The target is small ribosomal subunit protein uS8 from Halothermothrix orenii.

Target sequence: MNITDPIADMLTRIRNANDTNKDVVNIPASNMKISIARILKEEGYIKDYKVIEKKPQNALRIYLKYSKNGEKVISGLKRISKPGLRVYVKKDEVPKVLGGLGIAVLSTSRGILTDKQARQEGIGGEVLCYVW

Starting minibinder sequence: SDMPEEERRAKAKELERHLKDGLGKDFSEETKEQIRKIIADLNRLRKEAGGPPPMDDITELKFQFRKILIENQ

The two are predicted to dock like this:
């Protein structure tokens, strides 16, 4: 069975692990997924991530984050651009999520950026997902 | 390891802007009191740190505000 949307798979694995109060989730690594994890850490949605060397494919280990009350820090994850229905936005169409309290993750000519970073660079791109 | 001080300062300033913008919205007084409490917590944490708070504190307050926005739709 082929994974037709590796980003959707990543988001589903994170969601399922959060919903079951896991501390860690392991995901098949890729440069794209590692870049998404970097943004999640920088924005405070996950505690940390590490790339674990193994064959035939490295693992991306994500350390999930919970509030003081044990609540999931990630309230929602939504896949936006999908194989078969890609979503691209121009620089003036870059979305805001939850009034700017959430993030959109974009694939751009300058790399994987948040909506805020894309606006600051004055560029659009493919909208990969929303996180809030 | 924590985010650099310059970056944490920017993140805290952005959060404060969002919180203050929230006070200008058409929310109930109960909701605005919750927002004011988060602002007070941010200010207390800044004082305790002698600068921008640790990133974990910033993200906790940001999480509290996101919950307010989600629950008061």
């Amino acid at each position: 069975m082929n994974i037709t949307d590796p980003i959707a798979d990543m988001l589903t694995r994170i969601r399922n692990a959060n919903d079951t109060n896991k501390d860690v989730v392991n995901i098949p690594a890729s440069n794209m997924k590692i870049s998404i994890a970097r943004i999640l850490k920088e924005e405070g949605y996950i505690k940390d991530y590490k790339v674990i060397e193994k064959k035939p494919q490295n693992a991306l280990r994500i350390y999930l984050k919970y509030s003081k009350n044990g609540e999931k820090v990630i309230s929602g994850l939504k896949r936006i651009s999908k194989p078969g229905l890609r979503v691209y936005v121009k620089k003036d169409e870059v979305p805001k999520v939850l009034g700017g309290l959430g993030i959109a993750v974009l694939s751009t000519s300058r790399g994987i950026l948040t909506d805020k970073q894309a606006r600051q660079e004055g560029i659009g791109g493919e909208v990969l997902c929303y996180v809030w | 390891s924590d985010m650099p001080e310059e970056e944490r300062r920017a993140k805290a300033k952005e959060l404060e802007r969002h919180l203050k913008d929230g006070l200008g919205k058409d929310f109930s007084e109960e909701t605005k009191e919750q927002i004011r409490k988060i602002i007070a917590d941010l200010n207390r944490l800044r004082k305790e740190a002698g600068g921008p708070p640790p990133m974990d504190d910033i993200t906790e307050l940001k999480f509290q505000f996101r919950k307010i926005l989600i629950e008061n739709q």

Every structure described here, and every gain, loss or tie in binding, is computed rather than measured.

## Step 1: T59->V

Q: In the binder's helix 3, T59 rests against target G44 and hydrogen-bonds to target K65. What is the expected effect of T59->V on affinity?

A: None to speak of. Valine keeps the G44 contact but cannot form the hydrogen bond, which suggests that the bond adds little in this setting. The starting design stays.

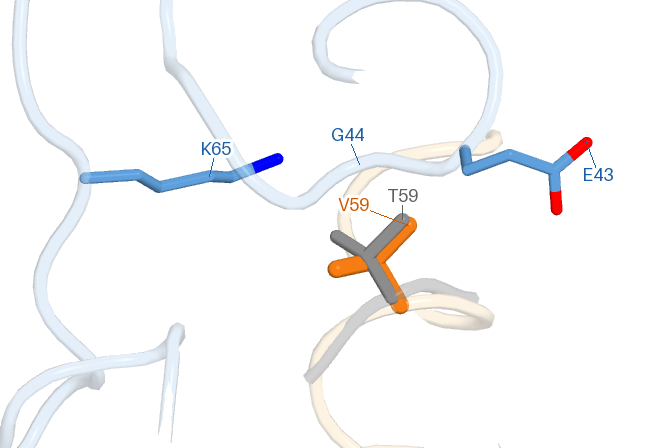
T59->V beside target E43, G44 and K65, with the old side chain gray, the new one orange and target residues blue. These views use one predicted model apiece and draw its polar contacts as dashes; only those that persist from model to model count as bonds in the text.

## Step 2: R66->V

Q: Binder R66, in helix 3, lies against target Y45, L98 and L101 and hydrogen-bonds to the backbone of target V73. Does R66->V loosen the predicted hold?

A: Yes, the predicted hold is reduced. Valine finds no steady partner, and the binder sits differently on the target. Arginine probably anchors the pose by spanning nonpolar surface and reaching a backbone acceptor with its tip. R66 stays.

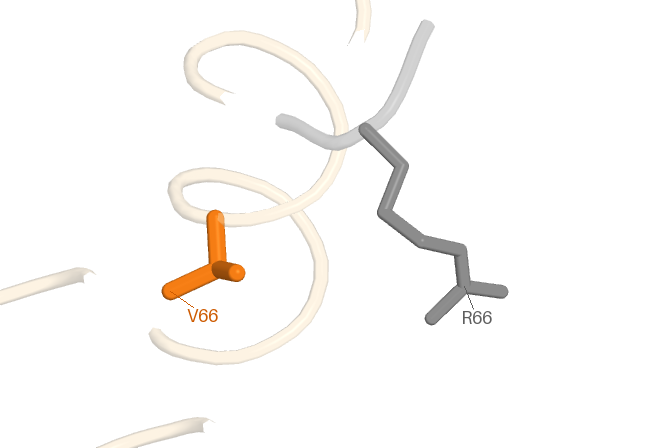
R66->V, with the old binder laid onto the new pose and no target residue near enough to draw.

## Step 3: T59->S

Q: Binder T59 touches target G44 and bonds to target K65. Does T59->S undermine the modelled binding of the starting design?

A: No, it builds on it, giving the best design so far. Serine keeps the K65 bond but leaves G44, and binder K62 loses contact with target L101. A hydroxyl may fit more easily without threonine's methyl group, though the contacts do not explain the gain.

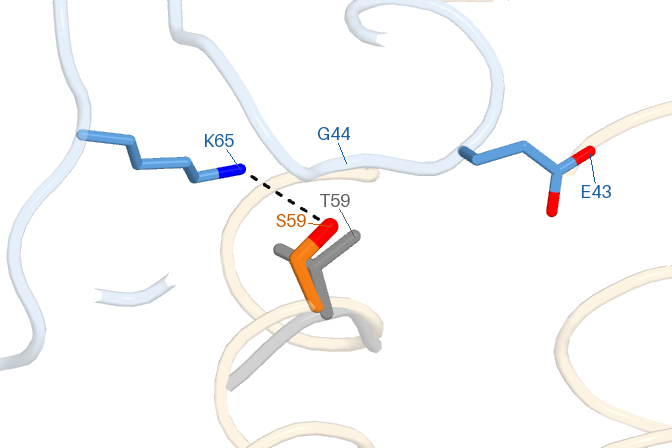
T59->S with target E43, G44 and K65.

## Step 4: F63->W

Q: Binder F63, in helix 3, sits against target S67, E71 and V73. How is F63->W expected to alter affinity?

A: Hardly at all. Tryptophan keeps those partners and hydrogen-bonds to the backbone of target K72, while binder D57 gains a salt bridge to target K68. However, binder R66 loses its bonds to target Y45 and V73, and binder M3 leaves target E42. These effects may cancel, and F63 stays.

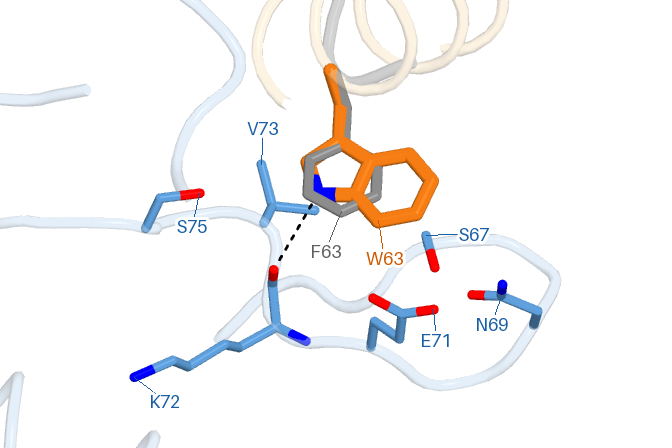
F63->W among target S67, E71, K72 and V73.

## Step 5: F65->L

Q: Binder F65, in helix 3, leans on L101 in a target loop. Does F65->L reduce the computed hold?

A: No, the computed hold is about the same. Leucine also reaches L101, so a ring seems unnecessary. Binder K62 trades its salt bridge with target E43 for contact with L101, binder D56 and E60 lose target K65 and S67 respectively, and binder E71 nears the like-charged target E71. F65 is retained.

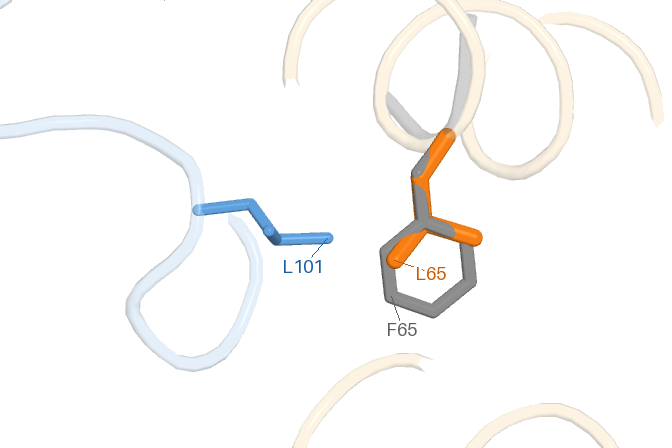
F65->L next to target L101.

## Step 6: L69->I

Q: Binder L69, late in helix 3, touches target L98 and L101. Does L69->I undercut the predicted binding of the best design so far?

A: No, it builds on it slightly, and the change is carried forward. Isoleucine touches only L101, while binder K62 gains contact with L101 and loses its salt bridge to target E43. The different branching may suit the fit around L101, but the cause of this small gain is uncertain.

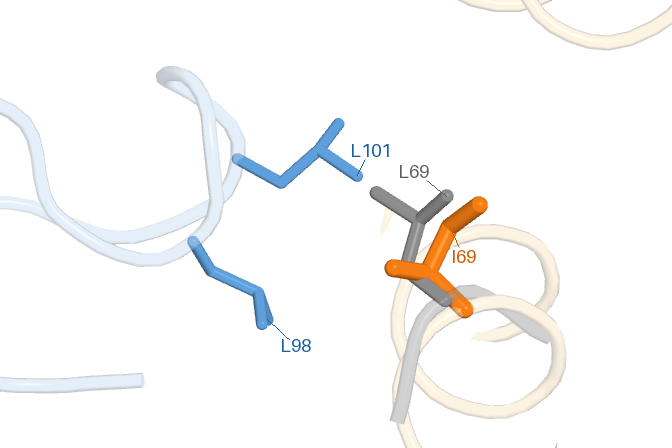
L69->I with target L98 and L101.

## Step 7: K62->V

Q: Binder K62, in helix 3, now lies along target L101. What happens to the expected affinity with K62->V?

A: It decreases. Valine makes no lasting target contact, binder E14 stops resting against target K116, and binder R66 loses its bond to the backbone of target V73. Lysine's long hydrocarbon stem probably reaches a surface that valine is too short to cover. K62 stays.

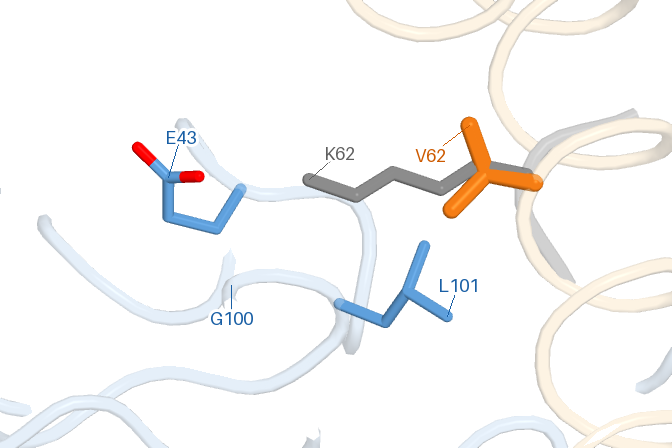
K62->V near target E43, G100 and L101.

## Step 8: K62->R

Q: The change K62->R gives the binder a different basic residue where lysine touches target L101. Does it weaken the modelled hold?

A: No, the modelled hold is essentially unaffected. Arginine keeps L101 and hydrogen-bonds to the backbone of target G100, but binder E14 no longer rests on target K116 and binder R66 loses its bond to target Y45. Taken with valine, this suggests that reach matters most here. Lysine remains.

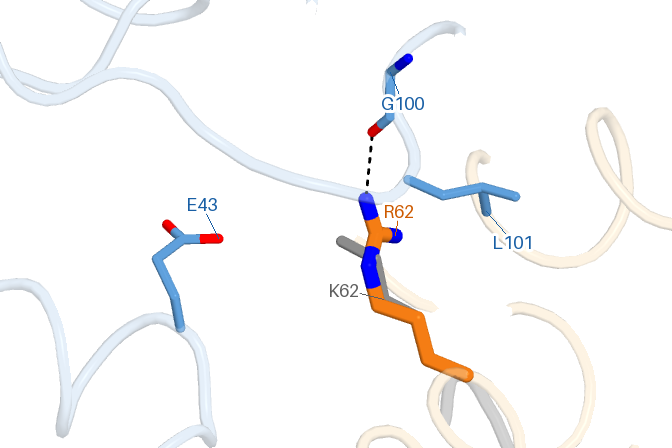
K62->R near target E43, G100 and L101.

## Step 9: E60->D

Q: Binder E60, in helix 3, meets S67 and K68 in a target loop. Does E60->D undermine predicted binding?

A: No, it keeps pace. The shorter aspartate has no steady target contact. Binder D56 also loses its salt bridge to target K65, and binder R66 its bond to target V73. E60's loop contacts therefore seem to contribute little, although the change is not adopted.

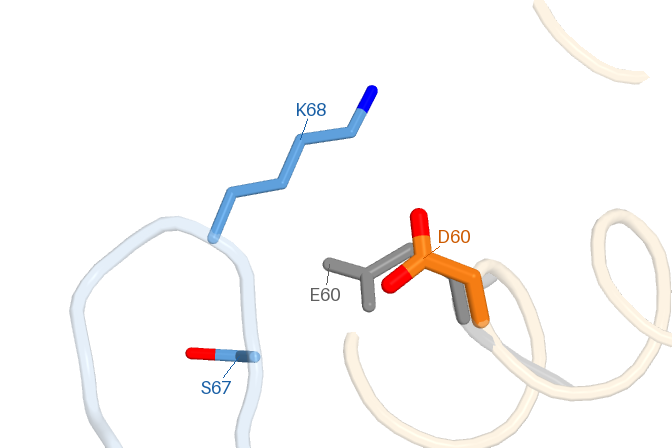
E60->D beside target S67 and K68.

## Step 10: M55->F

Q: Binder M55, early in helix 3, only grazes target E42. What is the expected effect of M55->F on affinity?

A: An increase, making this the best design so far. Phenylalanine settles against target G44, and binder S59 gains hydrogen bonds to the G44 backbone and target K65, though binder E14 stops resting on target K116. Glycine leaves its backbone accessible, which probably suits a flat ring.

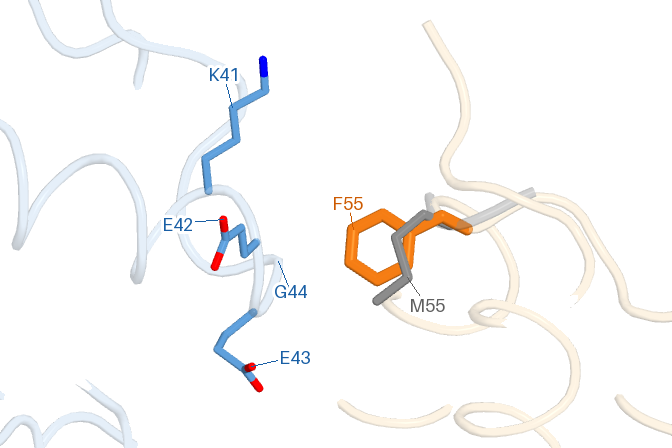
M55->F with target K41, E42, E43 and G44.

## Step 11: F55->Y

Q: Binder F55 covers target G44, and F55->Y adds a hydroxyl to its ring. Does this lessen the predicted hold?

A: Yes, the predicted hold weakens. Tyrosine still covers G44 and hydrogen-bonds to the backbones of target E42 and G44, but binder D56 loses its salt bridge to target K65. The new bonds may not repay that loss or the cost of stripping water from the hydroxyl. F55 stays.

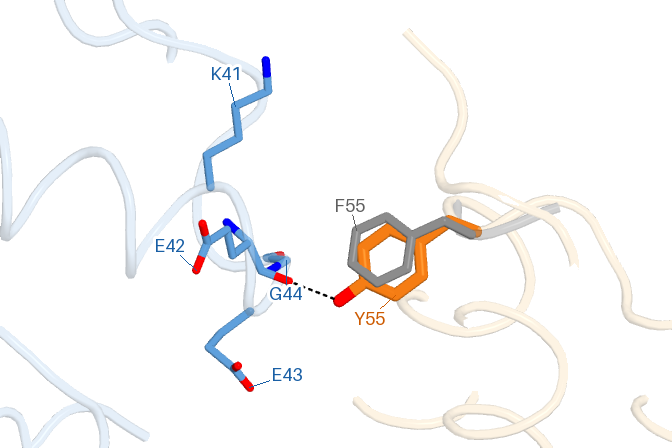
F55->Y with target K41, E42, E43 and G44.

## Step 12: F65->L

Q: Binder F65 still touches target L101. With I69 and F55 now in the binder, does F65->L erode the computed binding?

A: No, it stays level. Leucine keeps L101, apparently enough for this position. Binder E14 and F55 gain contact with target K116 and E43 respectively, while binder R66 loses target L98, W132 and a bond to the L101 backbone. F65 is kept.

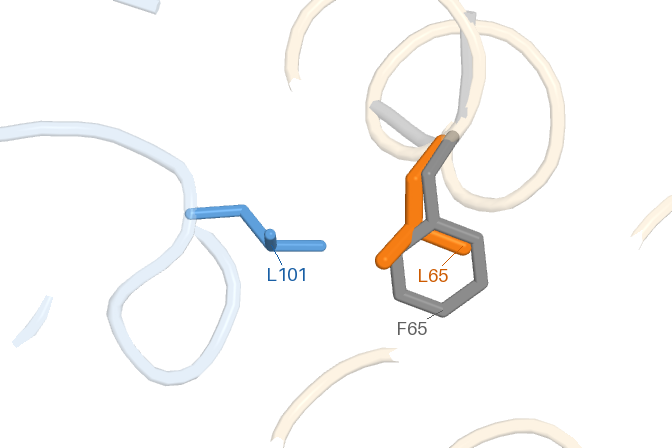
F65->L beside target L101.

## Step 13: S59->A

Q: Binder S59 hydrogen-bonds to target K65 and the backbone of target G44. How does the expected affinity respond to S59->A?

A: It scarcely moves. Alanine forms neither bond and only brushes those residues, so the hydroxyl appears dispensable in this design. Binder F55 gains target E42 and E43 and binder E14 gains target K116, while binder E60 and I70 ease away from target K68 and W132 respectively. S59 stays.

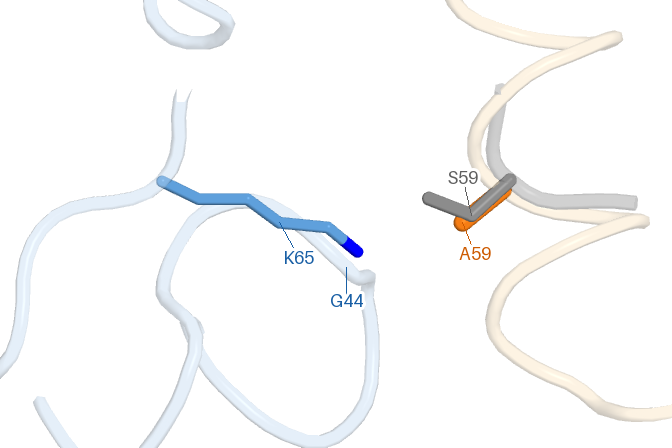
S59->A with target G44 and K65.

## Step 14: S59->V

Q: The change S59->V replaces the binder's hydrogen-bond partner for target G44 and K65 with a branched, nonpolar residue. Does it reduce the modelled hold?

A: No, the modelled hold is much the same. Valine rests against G44, and binder I70 loses target W132. Serine's earlier advantage may depend on its surroundings, since with F55 and I69 present, alanine and valine both match it. Serine remains.

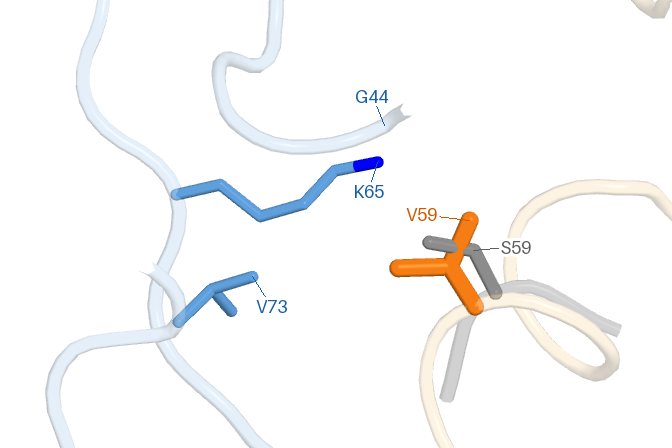
S59->V with target G44, K65 and V73.

## Step 15: E60->D

Q: Binder E60 now touches target S67 and K68 and also bonds to the K68 backbone. Does E60->D undermine the predicted binding of the best design so far?

A: No, it keeps pace again. Aspartate loses steady contact with the loop, supporting the idea that this contact is secondary. Binder D56 and I70 lose target K65 and W132 respectively, binder E14 settles against target K116, and the E71 residues of the two chains draw close. E60 stays.

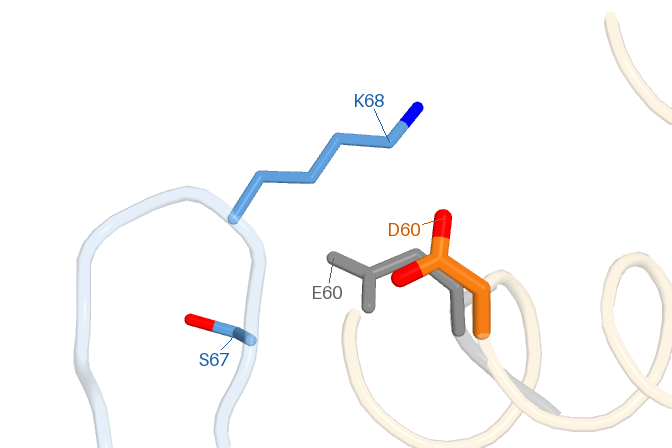
E60->D near target S67 and K68.

## Step 16: H18->F

Q: Binder H18 reaches from helix 1 to target G100 and L101. What shift in affinity is expected from H18->F?

A: None of note. Phenylalanine touches the same pair, while binder I70 loses target W132. Either ring seems able to cover this spot, whatever its polarity. H18 is retained.

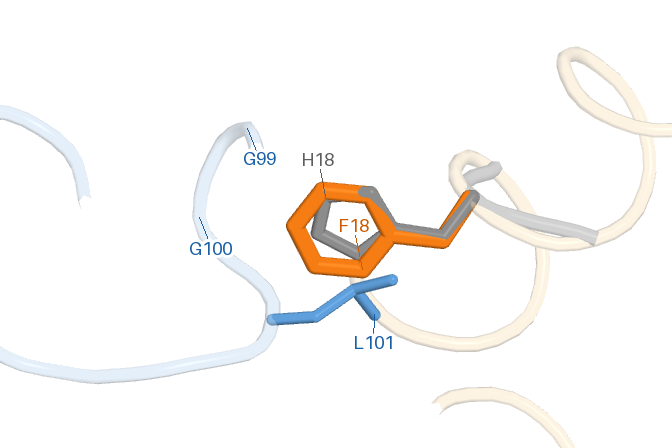
H18->F with target G99, G100 and L101.

## Step 17: F65->V

Q: Binder F65 lies against target L101, and F65->V makes it much smaller. Does this undercut the computed binding?

A: No, it holds even. Valine still reaches L101, so nonpolar contact probably matters more than size. Binder E14 and I69 gain target K116 and L98, while binder D56, F63 and I70 lose target K65, K72 and W132, respectively. F65 stays.

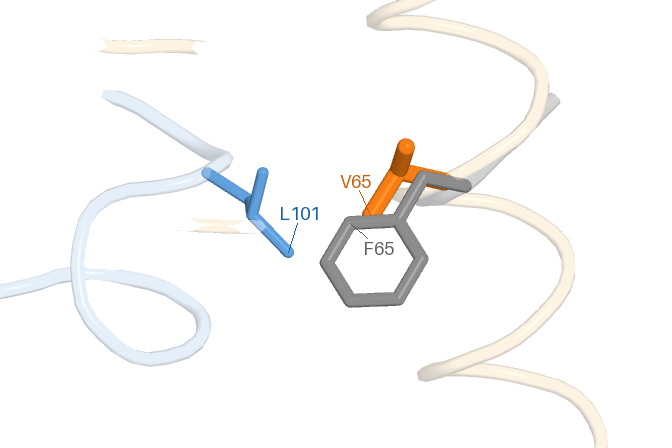
F65->V next to target L101.

## What this target wants

The best design overall carries T59->S, L69->I and M55->F. It is predicted to bind far better than the start, and its interface is modelled with confidence.

Final sequence: SDMPEEERRAKAKELERHLKDGLGKDFSEETKEQIRKIIADLNRLRKEAGGPPPFDDISELKFQFRKIIIENQ

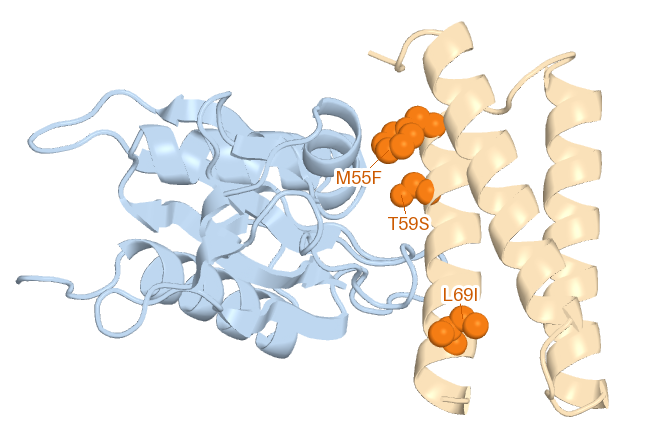
The whole final complex, with the target pale blue, the binder pale orange and the side chains that differ from the start as orange spheres.

The predictions favor an interface carried by binder helix 3, with long side chains reaching the target's L98 and L101 loop. Arginine at binder position 66 combines nonpolar contact with backbone hydrogen bonds, and either lysine or arginine serves at 62. Over target G44, they favor phenylalanine at binder position 55 above methionine or tyrosine. Serine is preferred to threonine at 59, though alanine and valine match serine in the final setting, and isoleucine has a slight edge over leucine at 69.

Other binder positions look tolerant: phenylalanine or tryptophan at 63, phenylalanine, leucine or valine at 65, either acidic residue at 60, and histidine or phenylalanine at 18. The predictions argue against shortening 62 or 66 to valine and against adding a hydroxyl to the ring at 55. They also discourage judging a change by its new hydrogen bonds alone, since binder W63, R62 and Y55 all add them without improving predicted binding.